Client: The target is a bacterial DUF2796 domain-containing protein, with this sequence: MKQLILVFSLLVLSVAAHAAKEDHIHGQALLKMSIEGDTVNYLMELPGNDVVGFEKEPETTAEIVAVRGASDLLTYNEELIIFNYDAGCNVISQKVSLHIDDEHMDFDVEGEMKCGSPSSFEALEIGLFKLFPSLTQVNVEMITANGMSEYAVTKASPFLDLK

The starting minibinder is: MIRSYRDMTSREVYRALKELKEEFLREAGLEDYVIPLLPYRPTDDLDEKLYYIEYVGYQGEMLARKHPGDPRVKAALERFERKLAELAA

A model of the two together, with the target as the first chain:
């Protein structure tokens, strides 16, 4: 009985470790978004492999340029996500953080938009697909006054209907 | 021969990079793709101008990795890299 409990505990730890590795799906990013009044806040979690083609501390000149360039692009490109024109959205801030551990690298993008006509929201385009050729899906978690919704947006259909 | 970035303004470098990346995409048959340019900032710094060139080259390599074994893409990438090397000379 005690050995069976130990075996079950080891299996749970092994499953958790495999689940963590399986969460690093090549070509998939996470977009968390909240819409409250005229304000949109967003957090993107982008795998380093999709952004720069590797997931380690940059060592070579080419790797350093790639990380710097990706960080500059993600900081200043105002078309990472694009609401329909009539919503009147403008990026207020966009901040990039790089997170590296022993085996993985992630680019986190935290941003804020102000929208002049939030009642006119109709659609959201995921501009990330045009920037990162290996990215094929963005998993969207959206919080609005109506609650939380989840979507899978693909490169082939890079739009989210907001109505 | 492509003019060297050392003798060009940052605006001229950006214009050259736009032309070179569009030519690469056309020659590779990848015109549905985008190679982004870094945000434009006027500069006289040679290292900053070189940085813009290096990033575009890196982006071309990343895109080409999506098409392994495609001889058209490989040939287009080789020409693109050669022209970027001339610009960066």
């Amino acid at each position: 009985m005690k050995q069976l409990i130990l075996v079950f505990s080891l299996l749970v730890l092994s499953v958790a470790a495999h689940a963590a590795k399986e969460d690093h799906i090549h070509g998939q990013a996470l977009l968390k978004m909240s819409i409250e009044g005229d304000t949109v806040n967003y957090l993107m979690e982008l795998p380093g492999n999709d952004v720069v083609g590797f997931e380690k501390e940059p060592e070579t000149t080419a790797e350093i340029v790639a990380v710097r360039g990706a960080s500059d692009l993600l900081t200043y490109n105002e078309e990472l996500i694009i609401f329909n024109y009539d919503a009147g959205c403008n990026v207020i801030s966009q901040k990039v953080s790089l997170h590296i551990d022993d085996e993985h690298m992630d680019f986190d993008v935290e941003g804020e938009m102000k929208c002049g006509s939030p009642s006119s929201f109709e659609a959201l385009e995921i501009g990330l697909f045009k920037l990162f050729p290996s990215l094929t899906q963005v998993n969207v978690e959206m919080i609005t006054a109506n609650g939380m919704s989840e979507y899978a947006v693909t490169k082939a259909s890079p739009f989210l209907d907001l109505k | 021969m492509i003019r060297s970035y050392r003798d060009m303004t940052s605006r001229e470098v950006y214009r050259a990079l736009k032309e070179l990346k569009e030519e690469f995409l056309r020659e590779a048959g990848l015109e549905d793709y985008v190679i982004p340019l870094l945000p434009y900032r006027p500069t006289d710094d040679l290292d900053e101008k070189l940085y813009y060139i290096e990033y575009v080259g890196y982006q071309g390599e990343m895109l080409a990795r999506k098409h392994p074994g495609d001889p058209r893409v490989k040939a287009a990438l080789e020409r693109f890299e050669r022209k970027l090397a001339e610009l960066a000379a």

Consultant: All the structures and binding effects we discuss are computed predictions, not measurements.

Client: The first trial changes the binder's Tyr55 to Phe. This tyrosine, in the second helix, lies against the target's Gly69. What happens?

Consultant: The replacement is expected to help, and this design becomes the running best. Phe55 keeps the contact with Gly69. Elsewhere, binder Tyr33 reaches target Pro133, while binder Arg41 loses a hydrogen bond to target Tyr76. Glycine leaves room for a ring to lie close to the target's helix, and that nonpolar patch probably suits a ring without a hydroxyl.

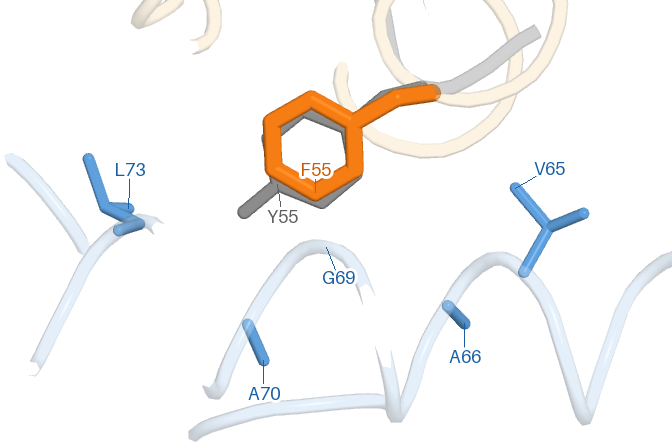
Tyr55 to Phe near target Gly69, Ala70 and Leu73, with the old side chain gray, the new one orange and target residues blue. In every panel, a dashed line is a polar contact in that particular model; the description keeps to bonds found in a majority of the models.

Client: In the same binder helix, Met62 touches the target's Val51 and Val52. What about Met62 to Pro?

Consultant: The modelled interface deteriorates sharply, so the running best stands. No reliable bound arrangement emerges. Proline lacks the backbone NH that a helix needs and cannot match methionine's reach, so it may both distort the helix and leave the valines uncovered.

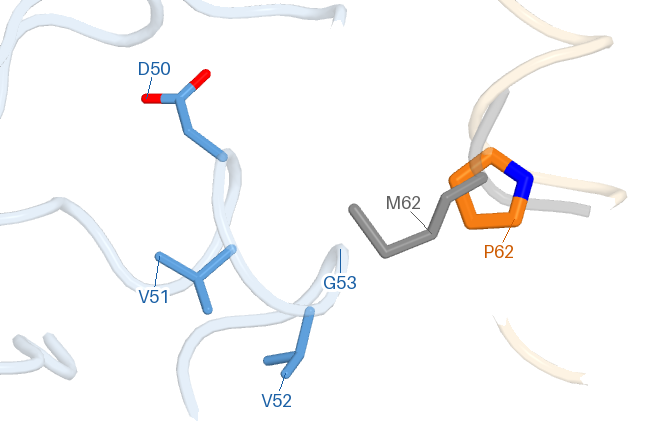
Met62 to Pro, with target Asp50, Val51, Val52 and Gly53.

Client: Further along that helix, the binder's Lys66 meets target Ser134. How does Lys66 to Gln fare?

Consultant: It is predicted to strengthen binding and is carried forward. Gln66 touches both Pro133 and Ser134 on the target. Binder Tyr33 also gains a hydrogen bond to target Lys155, and binder Phe55 reaches target Leu73. A shorter, neutral side chain may settle more easily against this uncharged stretch of loop.

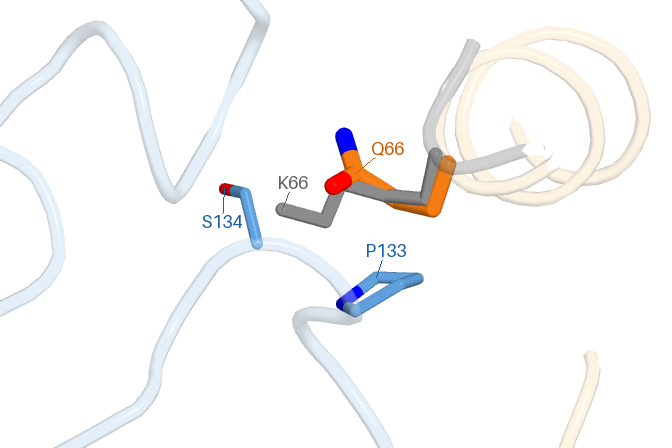
Lys66 to Gln beside target Pro133 and Ser134.

Client: Asp32, in a binder loop, only grazes the target's Lys130. What does Asp32 to Gly do?

Consultant: The prediction is essentially unchanged, and the running best stays. Gly32 makes no lasting contact, and its neighbor Tyr33 loses the hydrogen bond to target Lys155. The aspartate apparently contributes little, despite the opposite charge nearby.

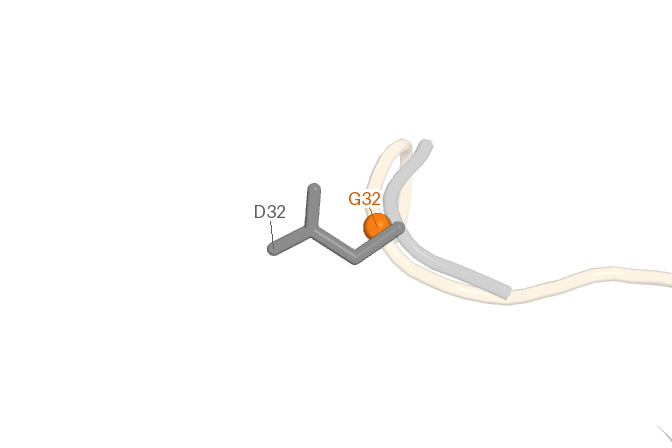
Asp32 to Gly, with no target residue close enough to be drawn.

Client: Suppose the binder takes Val34 to Glu together with Tyr51 to Gln. Val34, in the loop, touches target Lys130. Tyr51, in the second helix, rests on target Val65, Arg68 and Gly69, hydrogen bonding to the backbone of the latter two and to Asp72.

Consultant: The pair is computed to be strongly unfavorable and is dropped. The binder can no longer be placed with confidence. Glutamine is unlikely to reproduce tyrosine's broad ring and well-placed hydroxyl, but the new charge at 34 could also matter, and this trial cannot separate them.

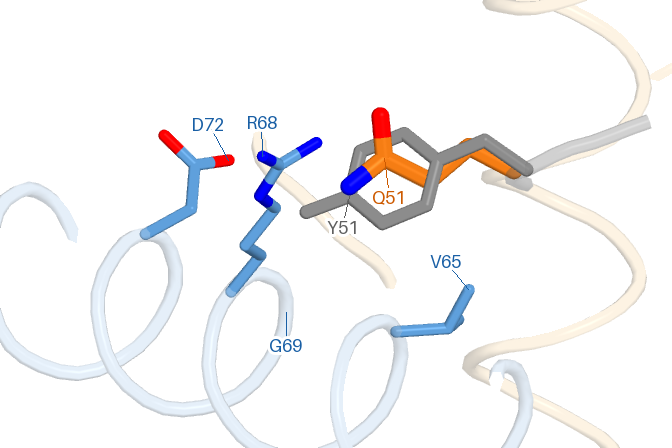
Tyr51 to Gln, with target Val65, Arg68, Gly69 and Asp72.

Client: What about Gln59 to Ser? That glutamine, in the binder's second helix, just brushes target Leu131.

Consultant: The modelled interface is about as good as before, so the running best is kept. Ser59 has no consistent partner. Binder Phe55 trades target Leu73 for Ala70, and binder Tyr33 lets go of target Pro133 and Lys155. The glutamine's light touch seems dispensable.

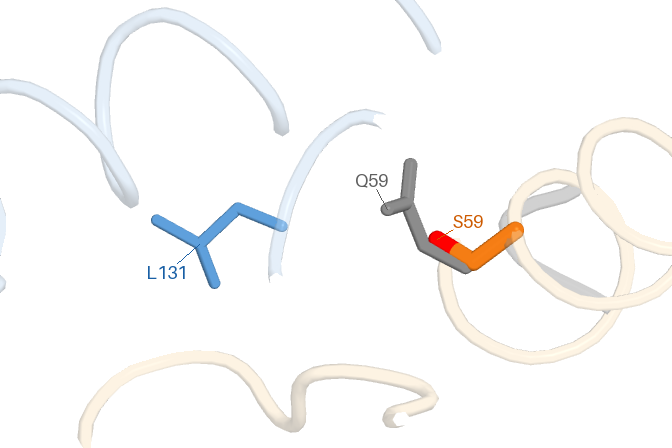
Gln59 to Ser near target Leu131.

Client: The binder's Glu54, also helical, leans on target Val65. What comes of Glu54 to Ala?

Consultant: It is expected neither to help nor to hurt, and is not adopted. Ala54 still touches Val65. Binder Leu38 picks up target Leu73, while binder Phe55 moves from Leu73 to Ala70. The contact with valine probably needs only the carbon nearest the backbone, with the acid group adding little.

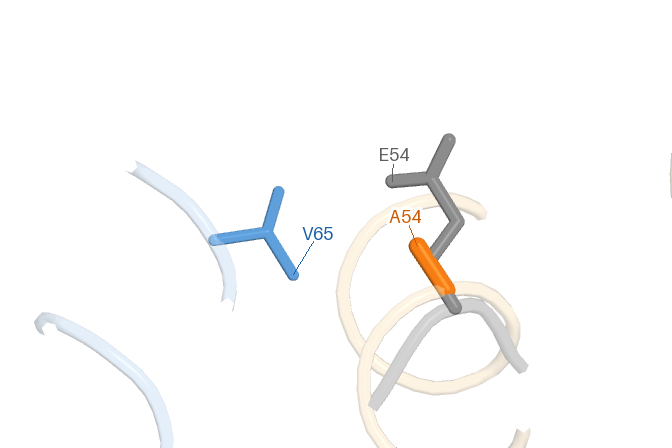
Glu54 to Ala beside target Val65.

Client: In the running best, the binder's loop residue Arg41 does hydrogen bond to target Tyr76. How about Arg41 to Lys?

Consultant: Predicted binding hardly moves, and the arginine stays. Lys41 keeps the positive charge but makes only glancing contact with Tyr76. That hydrogen bond seems to be worth little, which fits its coming and going between models.

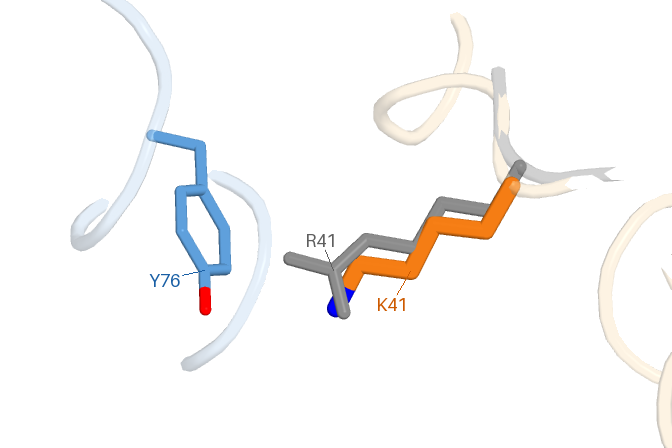
Arg41 to Lys near target Tyr76.

Client: Binder Tyr33 sits in the loop against target Pro133 and Lys155, with a hydrogen bond to the lysine. What follows from Tyr33 to Phe?

Consultant: The computed effect is neutral, leaving the running best in place. Phe33 holds no persistent contact with the target. The hydroxyl may be what tethers the ring there, but the interface appears to manage without those contacts.

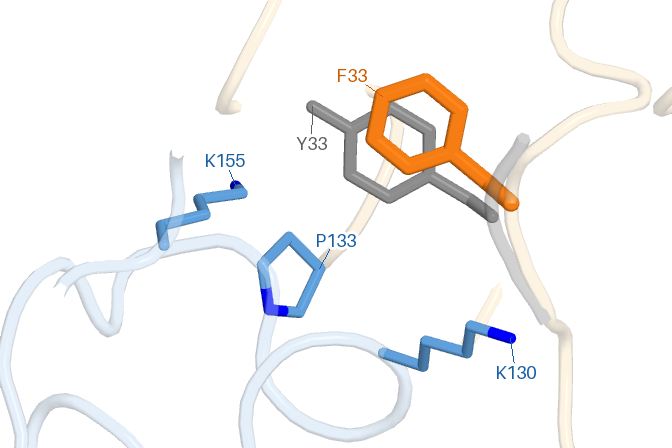
Tyr33 to Phe, with target Lys130, Pro133 and Lys155.

Client: Back at the binder's Asp32, with its faint contact to target Lys130, what does Asp32 to Ala give?

Consultant: No real change is predicted, so it is set aside. Ala32 skims Lys130 too, and binder Val34 gains a backbone-to-backbone hydrogen bond with that lysine. As with glycine, position 32 seems indifferent to losing its charge, and the added bond brings no evident benefit.

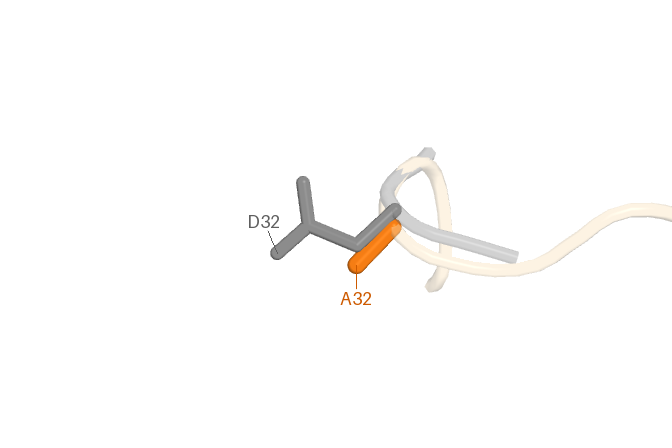
Asp32 to Ala, with no target residue near enough to be shown.

Client: Consider Pro36 to Ile with Phe55 to Met. In the binder's loop, Pro36 touches target Leu73 and Leu131; from its helix, Phe55 touches target Gly69 and Leu73.

Consultant: Together they are predicted to weaken binding greatly, and neither is kept. The modelling finds no dependable docking. Both new residues are hydrophobic, so shape or rigidity is the likelier problem. Losing proline may loosen the loop, and flexible methionine may be a poor substitute for a flat ring. Either or both could be responsible.

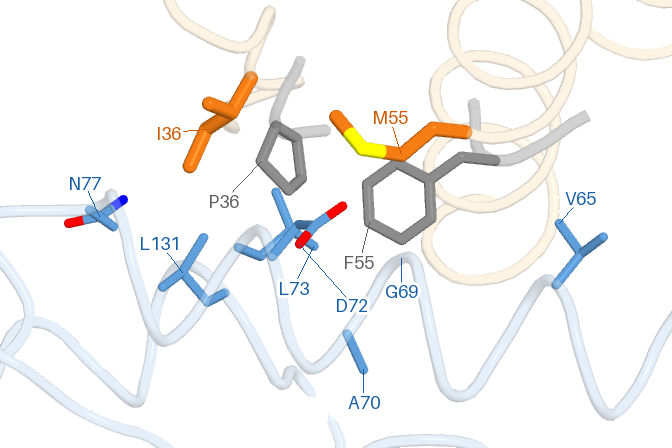
Phe55 to Met and Pro36 to Ile, with target residues including Gly69, Leu73 and Leu131.

Client: What if Asp32 to Gly is paired with Val34 to Ala? Both binder loop residues meet target Lys130, the aspartate only marginally.

Consultant: The modelled interface improves, making this the running best. Gly32 remains at the fringe of Lys130, while Ala34 forms a backbone-to-backbone hydrogen bond with it. Binder Tyr33 now touches Lys130 too, binder Leu38 leaves target Gly69 and gains Leu73, and binder Phe55 adds target Ala70.

Gly32 alone is neutral, which points to Ala34 or to the combination. Smaller side chains may let the loop nestle closer. The backbone bond is probably not the whole explanation, since it also appears with Ala32, without a gain.

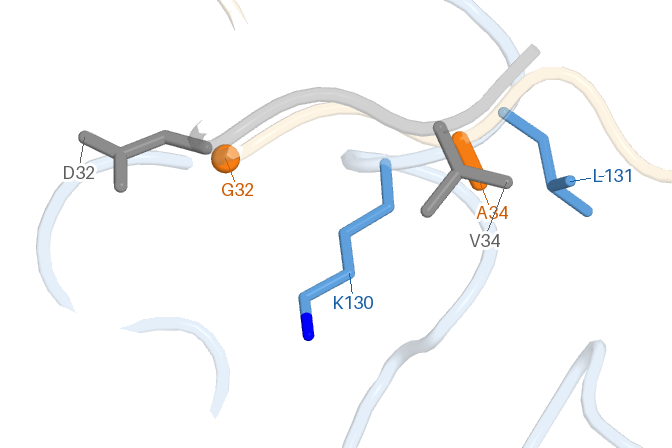
Val34 to Ala and Asp32 to Gly, with target Lys130 and Leu131.

Client: On the binder's second helix, take Glu54 to Ile and Tyr58 to Ile. Glu54 touches target Val65. Tyr58 contacts target Val52 and Ala66, and hydrogen bonds to the backbone of Val52.

Consultant: This is expected to hurt badly, so the running best holds. The binder shifts on the target. Ile54 still meets Val65, and Ile58 touches Val65 and Ala66 but loses Val52 and the hydrogen bond. Binder Leu38 regains target Gly69, while binder Tyr33 loses target Lys130, Pro133 and Lys155.

Since position 54 tolerates alanine, the missing tyrosine is the likelier cause. Still, neither replacement is tested alone, and a branched residue at 54 could contribute.

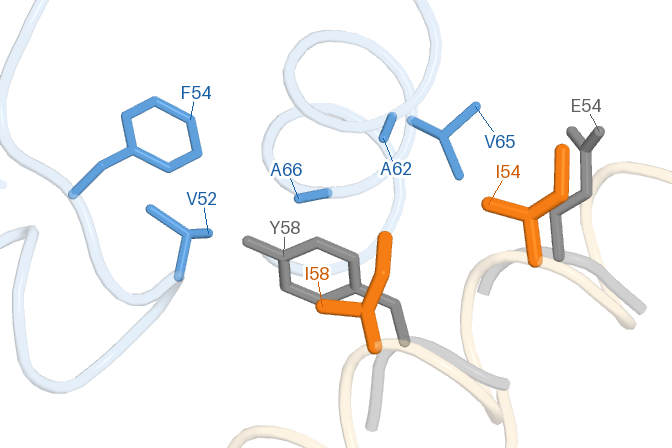
Tyr58 to Ile and Glu54 to Ile, with target residues including Val52, Val65 and Ala66.

Client: What about Tyr51 to Glu by itself? This binder tyrosine covers target Val65, Arg68 and Gly69, with hydrogen bonds to the backbone there and to Asp72.

Consultant: A large loss of binding is predicted, and the tyrosine is retained. No trustworthy complex results. Glutamate might pair with Arg68, but it removes the ring and puts a negative charge near Asp72. The earlier pair containing Gln51 also fares very poorly, which suggests that the tyrosine itself matters, beyond any charge repulsion.

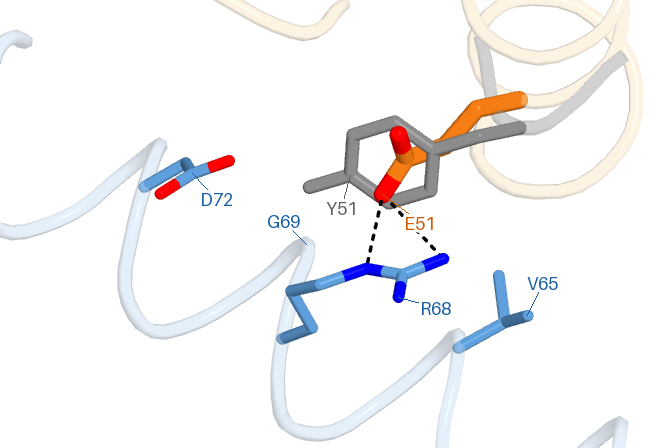
Tyr51 to Glu, with target Val65, Arg68, Gly69 and Asp72.

Client: And Leu38 to Phe with Phe55 to Leu? The binder's loop residue Leu38 touches target Asp72 and Leu73, while its Phe55 lies over target Gly69, Ala70 and Leu73.

Consultant: The swap is computed to be highly unfavorable and is discarded. Where the binder sits becomes uncertain. A ring at 38 may crowd the target's helix, while leucine at 55 may cover it less well. Both pairs that remove the ring at 55 do poorly, though each includes another replacement that could be the cause.

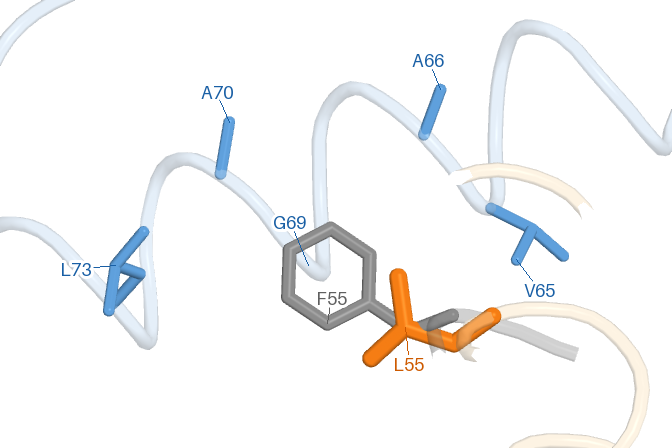
Phe55 to Leu, with target residues including Gly69, Ala70 and Leu73.

Client: Which design is best overall?

Consultant: The one carrying Asp32 to Gly, Val34 to Ala, Tyr55 to Phe and Lys66 to Gln. Its interface is confidently modelled, and it is predicted to bind far better than the start. Its sequence is: MIRSYRDMTSREVYRALKELKEEFLREAGLEGYAIPLLPYRPTDDLDEKLYYIEFVGYQGEMLARQHPGDPRVKAALERFERKLAELAA

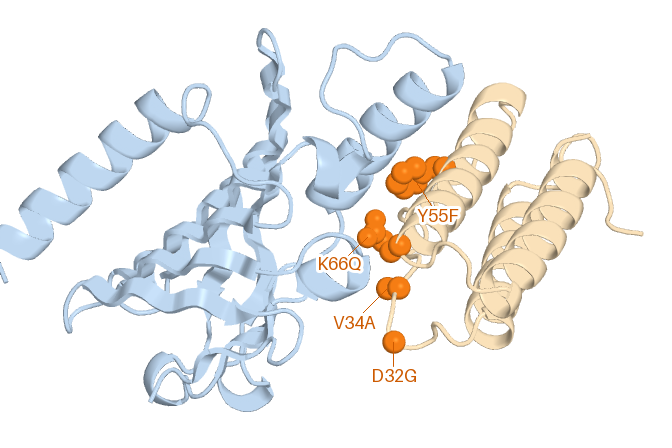
The whole final complex, with the target pale blue, the binder pale orange and side chains that differ from the start as orange spheres.

Client: So what does this target want from a binder?

Consultant: The predictions favor a row of aromatic side chains on the binder's second helix. Tyr51 offers a ring and hydroxyl to the target's Val65 to Asp72 stretch, Phe55 covers target Gly69, Ala70 and Leu73, and Tyr58 probably anchors at target Val52. Further along, they favor the binder's helix-compatible, hydrophobic Met62, and neutral Gln66 over lysine beside target Pro133 and Ser134.

In the binder's loop, they favor small residues at 32 and 34 together, near target Lys130. Pro36 and Leu38 against target Leu73 are best kept, though the evidence comes only from paired replacements. Binder positions 33, 41, 54 and 59 tolerate Phe, Lys, Ala and Ser, respectively. The predictions argue against proline at 62, an acid at 51, and trading the helix's rings for nonaromatic side chains, even hydrophobic ones.